Nanobody variants against cobyrinic acid a,c-diamide synthase

The target is cobyrinic acid a,c-diamide synthase from Alphaproteobacteria, or possibly one domain of it: MTAKTVAIAQQKGGAGKTTIAVQLGVAWALAGYRVAMLDVDPQGSMSAWHGLRKTAGTVPALFVGDIPGWKLSTEIDRLKNDYDVLLLDTPPHAETDARVAVRAASLILVPLQPSPVDLWATKPTLELAKREKGAALLLLNRAPARGKLLDHVRARISEEGLPLARTVLGNRSAFAASMMEGKGVVETHPKSAAATEIQELAEEIGAILTLTRRQAAE

The starting binder is a nanobody of 119 residues: QVQLQESGGGLVQAGGSLRLSCAASGSTSSILVRGWYRQAPGKEREFVAAISNDGSTNYRDSVKGRFTISRDNAKNTVYLQMNSLKPEDTAVYYCAAFTIIPSREALYWGQGTQVTVSS

Modelled complex:
Amino acid sequence: MTAKTVAIAQQKGGAGKTTIAVQLGVAWALAGYRVAMLDVDPQGSMSAWHGLRKTAGTVPALFVGDIPGWKLSTEIDRLKNDYDVLLLDTPPHAETDARVAVRAASLILVPLQPSPVDLWATKPTLELAKREKGAALLLLNRAPARGKLLDHVRARISEEGLPLARTVLGNRSAFAASMMEGKGVVETHPKSAAATEIQELAEEIGAILTLTRRQAAE
Amino acid sequence: QVQLQESGGGLVQAGGSLRLSCAASGSTSSILVRGWYRQAPGKEREFVAAISNDGSTNYRDSVKGRFTISRDNAKNTVYLQMNSLKPEDTAVYYCAAFTIIPSREALYWGQGTQVTVSS
């Protein structure tokens, strides 16, 4: 069995690409999956987070590779037999690197804030996924606790026939606080709404990908 | 871009107090959380305290009840009030900020300020 690859891709800032990748990676690792995380973004935000985790000695340790896009296919091939899931933190506008990541991905997770402008900004990523025949899934992030704008955006996504994750991530300070500690929210705030949302997302995406643990057989 | 400048370090006797300040400049509206790390000689850098935009705080267990993080949004400044200082609190204290800047998230650091607690 070979690893499933999830690429986190966004065009517009504020959608939380690196945070989502980290939170899922930590959640899956704590659930017993073998996780490799690949930082493809030249800014290196995932790698910086990993540095905080390593110096704190936080258990479990997580594999994070700092990988330029041109090495991505080779690195995926090297890792796919040793891991259950690979998470790619992709650069927002590097067309070549984005295309490579989309071609490699079993799922392309596209976070957005719930606004019409942010939905519109996902179009280039969705078009790239369609062109490469990849599976894209929209994820609402930094959603307000309530609001008609959220309902409107959900309706627009449904009208356009776009696939949307059932899990919605709220605008939770705990997400950023966990990043500051080199941790995930399931580690720093395990009883919080933020942790519940990440665990629900990890389960939802895991089901879509049919993820299998080392110990799991059925 | 965010720049962070610490001040308020110095020498203090055990049991004493210091207040560290960290002024932020640049794209400060993009900051989601600010905090403090410290690094003692020969040791790894370690988390001390953080304050999020909603005012919620987190502390390293060994400083809870002795240290208080707070902020002045008008001055774009966070403070670390350090009371009941112990020799093991001796370290370089670094201000940190986690930000969302267009299309990416980033962690920024100050240059550090020395705190020395004598017995």

The site includes the target's glycine-rich loop and adjoining helix, G13 to T19, along with helical surfaces around L52 and from S173 to E181. The binder's CDR3 reaches all three regions, while CDR1 lies against target A176 and M180, CDR2 meets target S173, and framework residues cover target L52, T55 and E181. Numbering is sequential along each chain and follows no antibody scheme. All structures and binding outcomes here are computed, not measured. Each design is compared with the parent, the best design up to that point.

The first design makes the substitution P102G in CDR3 and is predicted to bind better. The proline only grazes target G13, whereas the glycine forms a hydrogen bond from its backbone to that of target G14. Glycine has an amide hydrogen and a freedom of movement that proline lacks, which may let the two loops fit together. Binder I100 loses its packing against target R142, but the balance is favorable and P102G is carried forward.

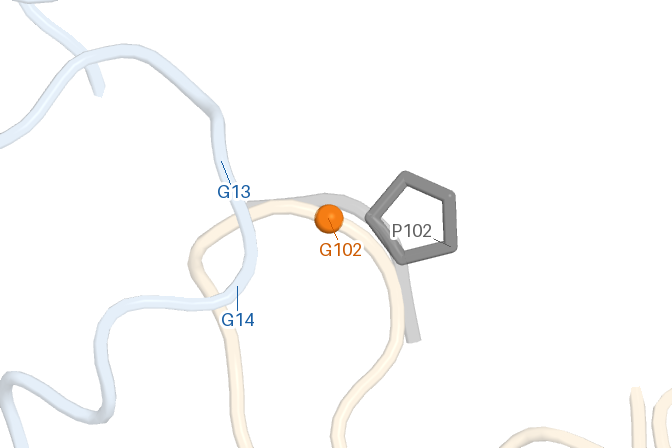
P102G beside target G13 and G14, with the old side chain in gray, the new one in orange and target residues in blue. These views use one predicted model apiece and draw its polar contacts as dashes; the text counts only contacts that most of the models share.

S56R, in CDR2, ranks far worse. In the parent, the serine makes only light contact with target S173. With arginine, the binder cannot be placed on the target with confidence, so there are no new contacts to interpret. A long, charged side chain may be hard to accommodate here.

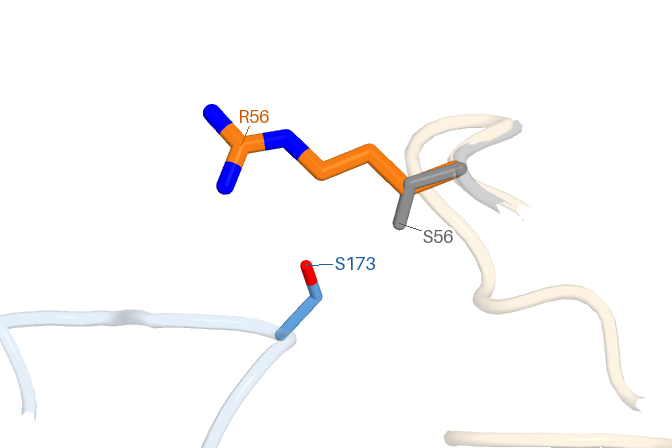
S56R near target S173.

E105Y, in CDR3, is strongly disfavored by the calculation. The glutamate rests against target G16 and T18 and hydrogen bonds to both the backbone and side chains of T18 and T19, while its own backbone bonds to target S45. The stretch around target G16 resembles a phosphate-binding loop, whose backbone amides suit a negative group. Tyrosine is bulky and neutral, and the variant has no reliable pose.

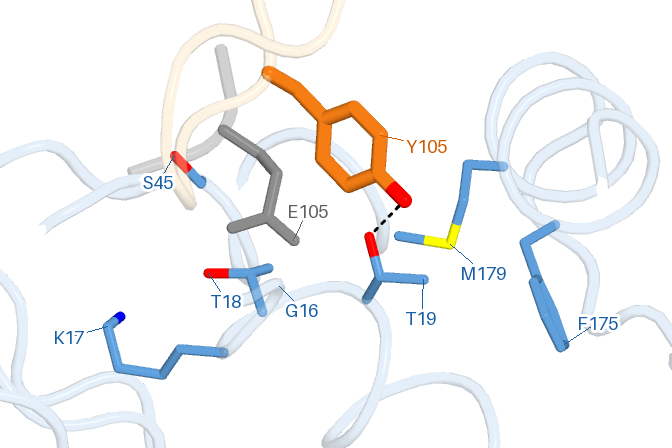
E105Y with target G16 to T19, S45, F175 and M179.

Back in CDR2, S56E is predicted to bind much worse. The serine's slight contact with target S173 again gives way to an uncertain complex. Since both a positive and a negative replacement fare badly, size or local loop shape is a likelier cause than the sign of the charge.

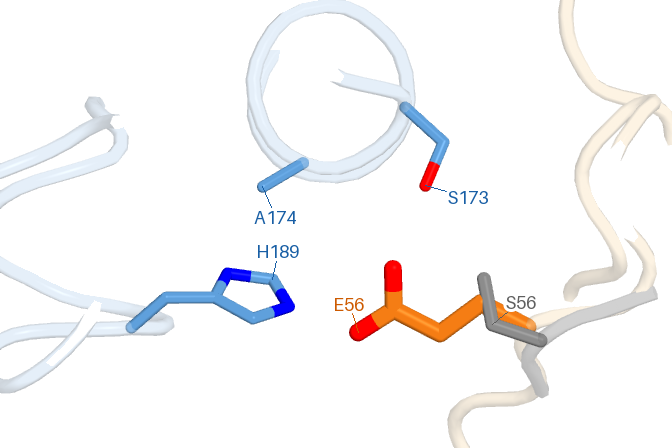
S56E laid onto the parent's pose, near target S173, A174 and H189.

The CDR1 substitution R34M is predicted to be beneficial. Arginine and methionine both just brush target M180, and elsewhere the backbone of binder S103 gains a hydrogen bond to target Q10. Removing a charge beside a nonpolar residue could help, although the contacts at position 34 do not explain the gain. The parent now carries P102G and R34M.

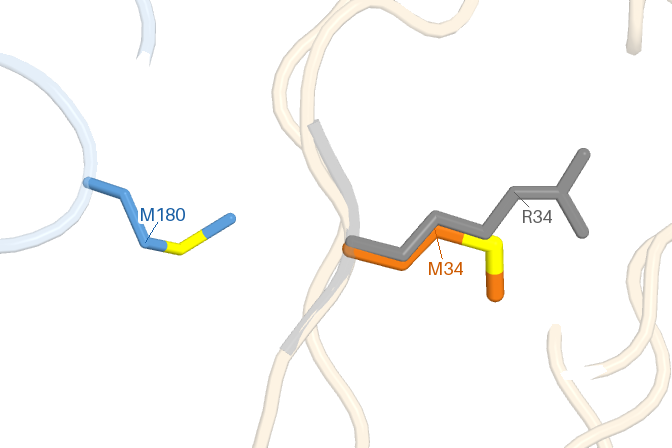
R34M next to target M180.

With F98H in CDR3, the design ranks far worse. The phenylalanine lies against target A176 and M179, a nonpolar patch well suited to a hydrocarbon ring. Histidine keeps a ring but is smaller and more polar, which probably makes it a poorer partner, and no dependable binding arrangement emerges.

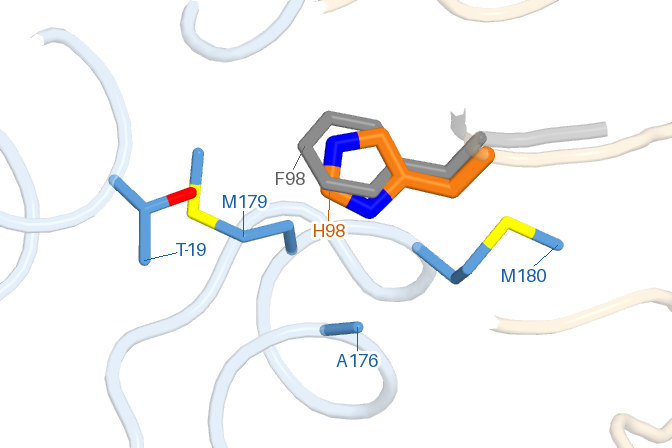
F98H among target T19, A176, M179 and M180.

F98N is predicted to be strongly deleterious. Asparagine puts a short polar amide in place of the ring that covers target A176 and M179, and the binder's placement becomes uncertain. Together, the two substitutions suggest that this position needs a substantial nonpolar surface.

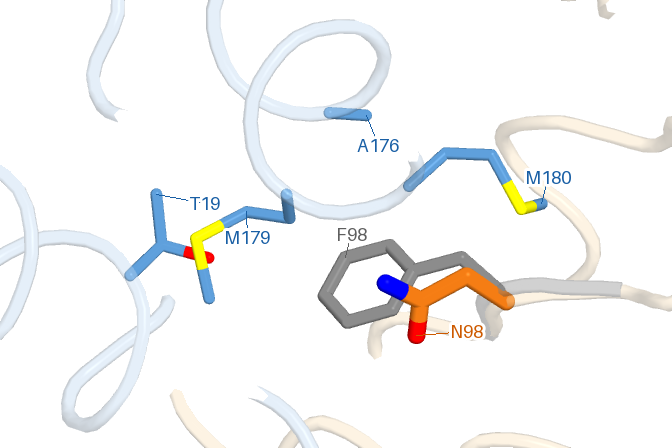
F98N laid onto the parent's pose, with target T19, A176, M179 and M180.

One residue earlier, A97Y is predicted to bind far worse. The alanine lightly touches target M180, while the tyrosine finds no consistent partner on the target. Binder Y37 and F98 gain packing against target M180, but binder A96 loses it, and binder W109 comes away from target L52. The large ring seems to rearrange its neighbors without contributing a contact of its own.

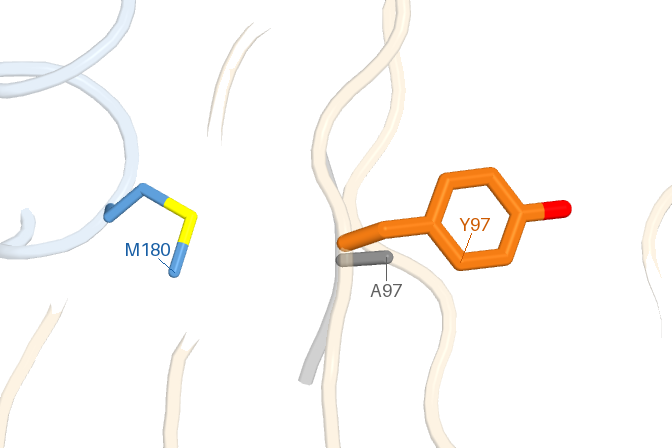
A97Y near target M180.

The calculation heavily disfavors L107T, in CDR3. The leucine spans target L52 and M180, linking two helical parts of the site. Threonine keeps no steady contact, and the binder adopts a different pose. A shorter, partly polar side chain probably cannot fill the hydrophobic space between those residues.

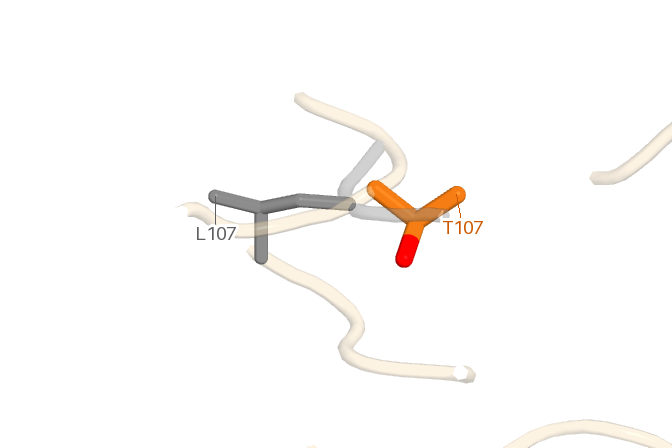
L107T, with the parent laid onto the variant's pose.

A96Y, at the base of CDR3, ranks much worse. The alanine's methyl group sits against target M180, and the tyrosine variant yields no trustworthy pose. Where a methyl already reaches the target, there is probably little room for an aromatic ring.

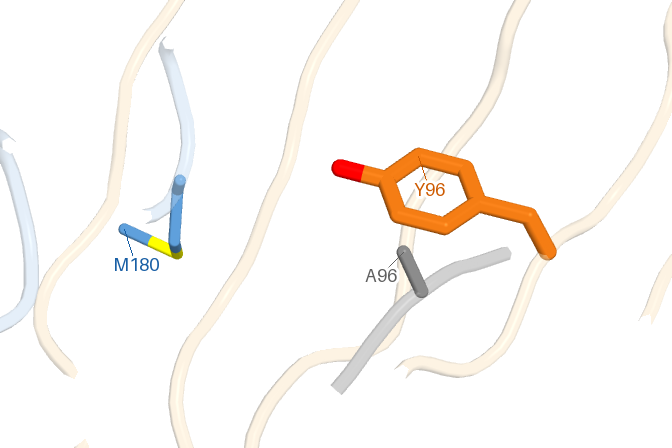
A96Y beside target M180.

The design with E105D is predicted to bind far worse. In this parent, the glutamate hydrogen bonds to the backbone of target K17, T18 and T19 and to both threonine side chains. Aspartate retains the charge but is one methylene shorter, and its complex cannot be modelled confidently. Charge alone appears insufficient, perhaps because the carboxylate must also reach into the loop.

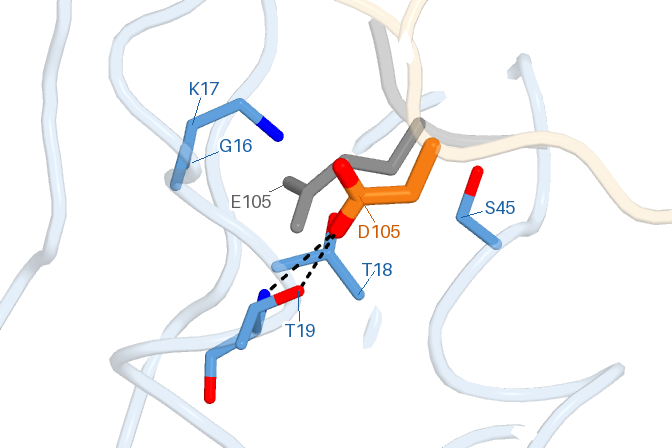
E105D with target G16 to T19 and S45.

In CDR2, D54N is strongly disfavored by the calculation. The aspartate forms a hydrogen bond with target S173, whereas the asparagine variant has no well-defined placement. Asparagine is similar in size and can also hydrogen bond, so the charged acceptor may matter, either for this bond or for the shape of CDR2.

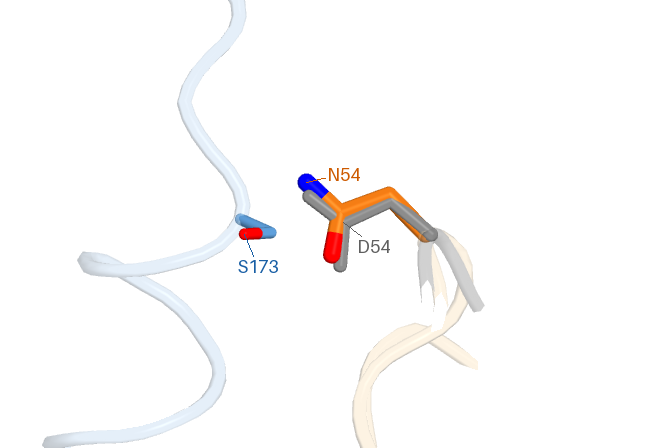
D54N laid onto the parent's pose, beside target S173.

E105M is predicted to be highly deleterious. Methionine has roughly the reach of glutamate but cannot reproduce its hydrogen bonds with target K17, T18 and T19, and the pose is left unresolved. Simply filling this polar pocket does not seem to be enough.

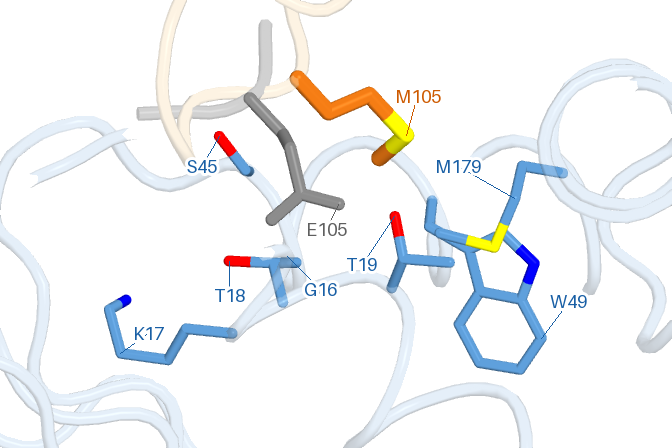
E105M with target G16 to T19, S45, W49 and M179.

I100G, in CDR3, ranks better. The isoleucine presses against target G14, which the glycine only skims. The backbone hydrogen bond to target G14 moves from binder G102 to S103, while S103 loses its bond to target Q10 and binder F98 loses its packing on target A176. The gain despite these losses may come from a more flexible CDR3 settling against the target loop with less strain. I100G joins the parent.

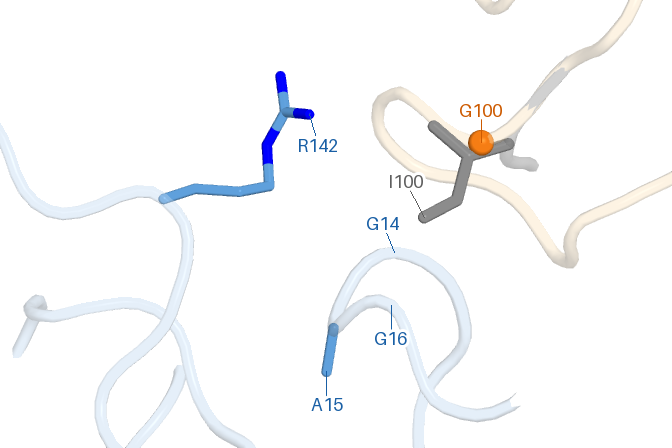
I100G near target G14, A15, G16 and R142.

With V33W in CDR1, the design is predicted to bind much worse. The valine nestles against target A176 and M180. The tryptophan variant takes a different pose, in which the new ring lies against target W70, K71 and T74 and hydrogen bonds to E75. These contacts belong to another surface, which suggests that tryptophan is too large for the original one.

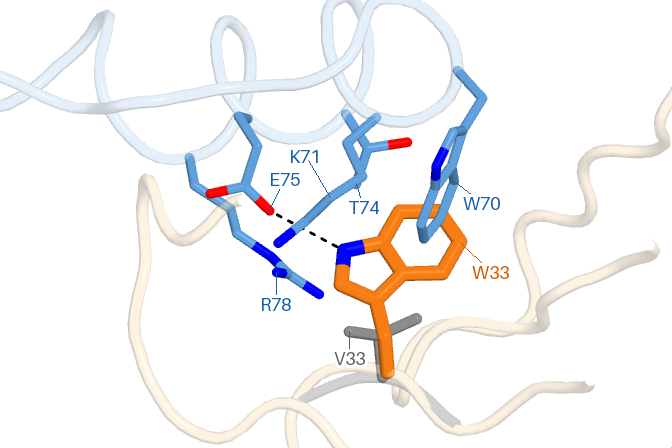
V33W with target W70, K71, T74, E75 and R78, the parent laid onto the variant's pose.

E105Q ranks far worse. Glutamine nearly matches the shape of the glutamate that bonds to target K17, T18 and T19, yet it gives no reliable complex. Its amide removes the charge and replaces an acceptor oxygen with a donor group. Taken with the tyrosine, aspartate and methionine results, this suggests that the pocket needs both the charge and the length of glutamate.

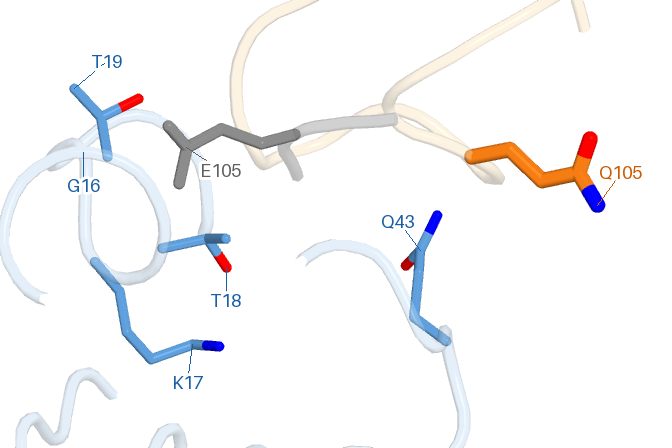
E105Q laid onto the parent's pose, with target G16 to T19 and Q43.

The best design of the series combines R34M, I100G and P102G and is predicted to bind far better than the start: QVQLQESGGGLVQAGGSLRLSCAASGSTSSILVMGWYRQAPGKEREFVAAISNDGSTNYRDSVKGRFTISRDNAKNTVYLQMNSLKPEDTAVYYCAAFTGIGSREALYWGQGTQVTVSS

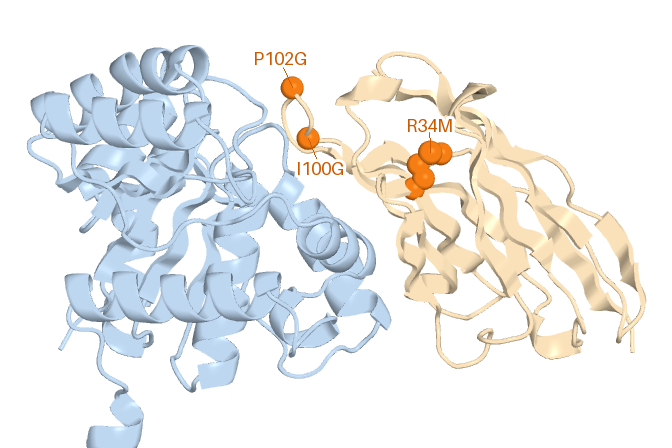
The whole final complex, with the target in pale blue, the binder in pale orange and the substitutions R34M, I100G and P102G as orange spheres.

The predictions favor a binder that places a glutamate, E105, against the backbone of target K17 to T19. They also favor glycine at binder positions 100 and 102, just ahead of it. In the confidently modelled final complex, this stretch bonds through the backbone of S103 to target G14, while binder R104 forms a salt bridge with target D41 and contacts Q43 and P92, although neither S103 nor R104 is tested by substitution.

Along the target's helices, the predictions favor nonpolar side chains of fitting size: binder V33 against target A176 and M180, binder A96 against M180, binder F98 against M179 and binder L107 against L52. Methionine is preferred to arginine at binder position 34, and the short polar D54 and S56 of CDR2 suit target S173. Binder L32 and the framework residues Y37, E44, F47 and W109 complete the interface, with their individual contributions untested.

The calculation argues against shortening or neutralizing binder E105, neutralizing D54, putting long charged side chains at position 56, making positions 98 or 107 smaller and more polar, and adding large rings at positions 33, 96 or 97.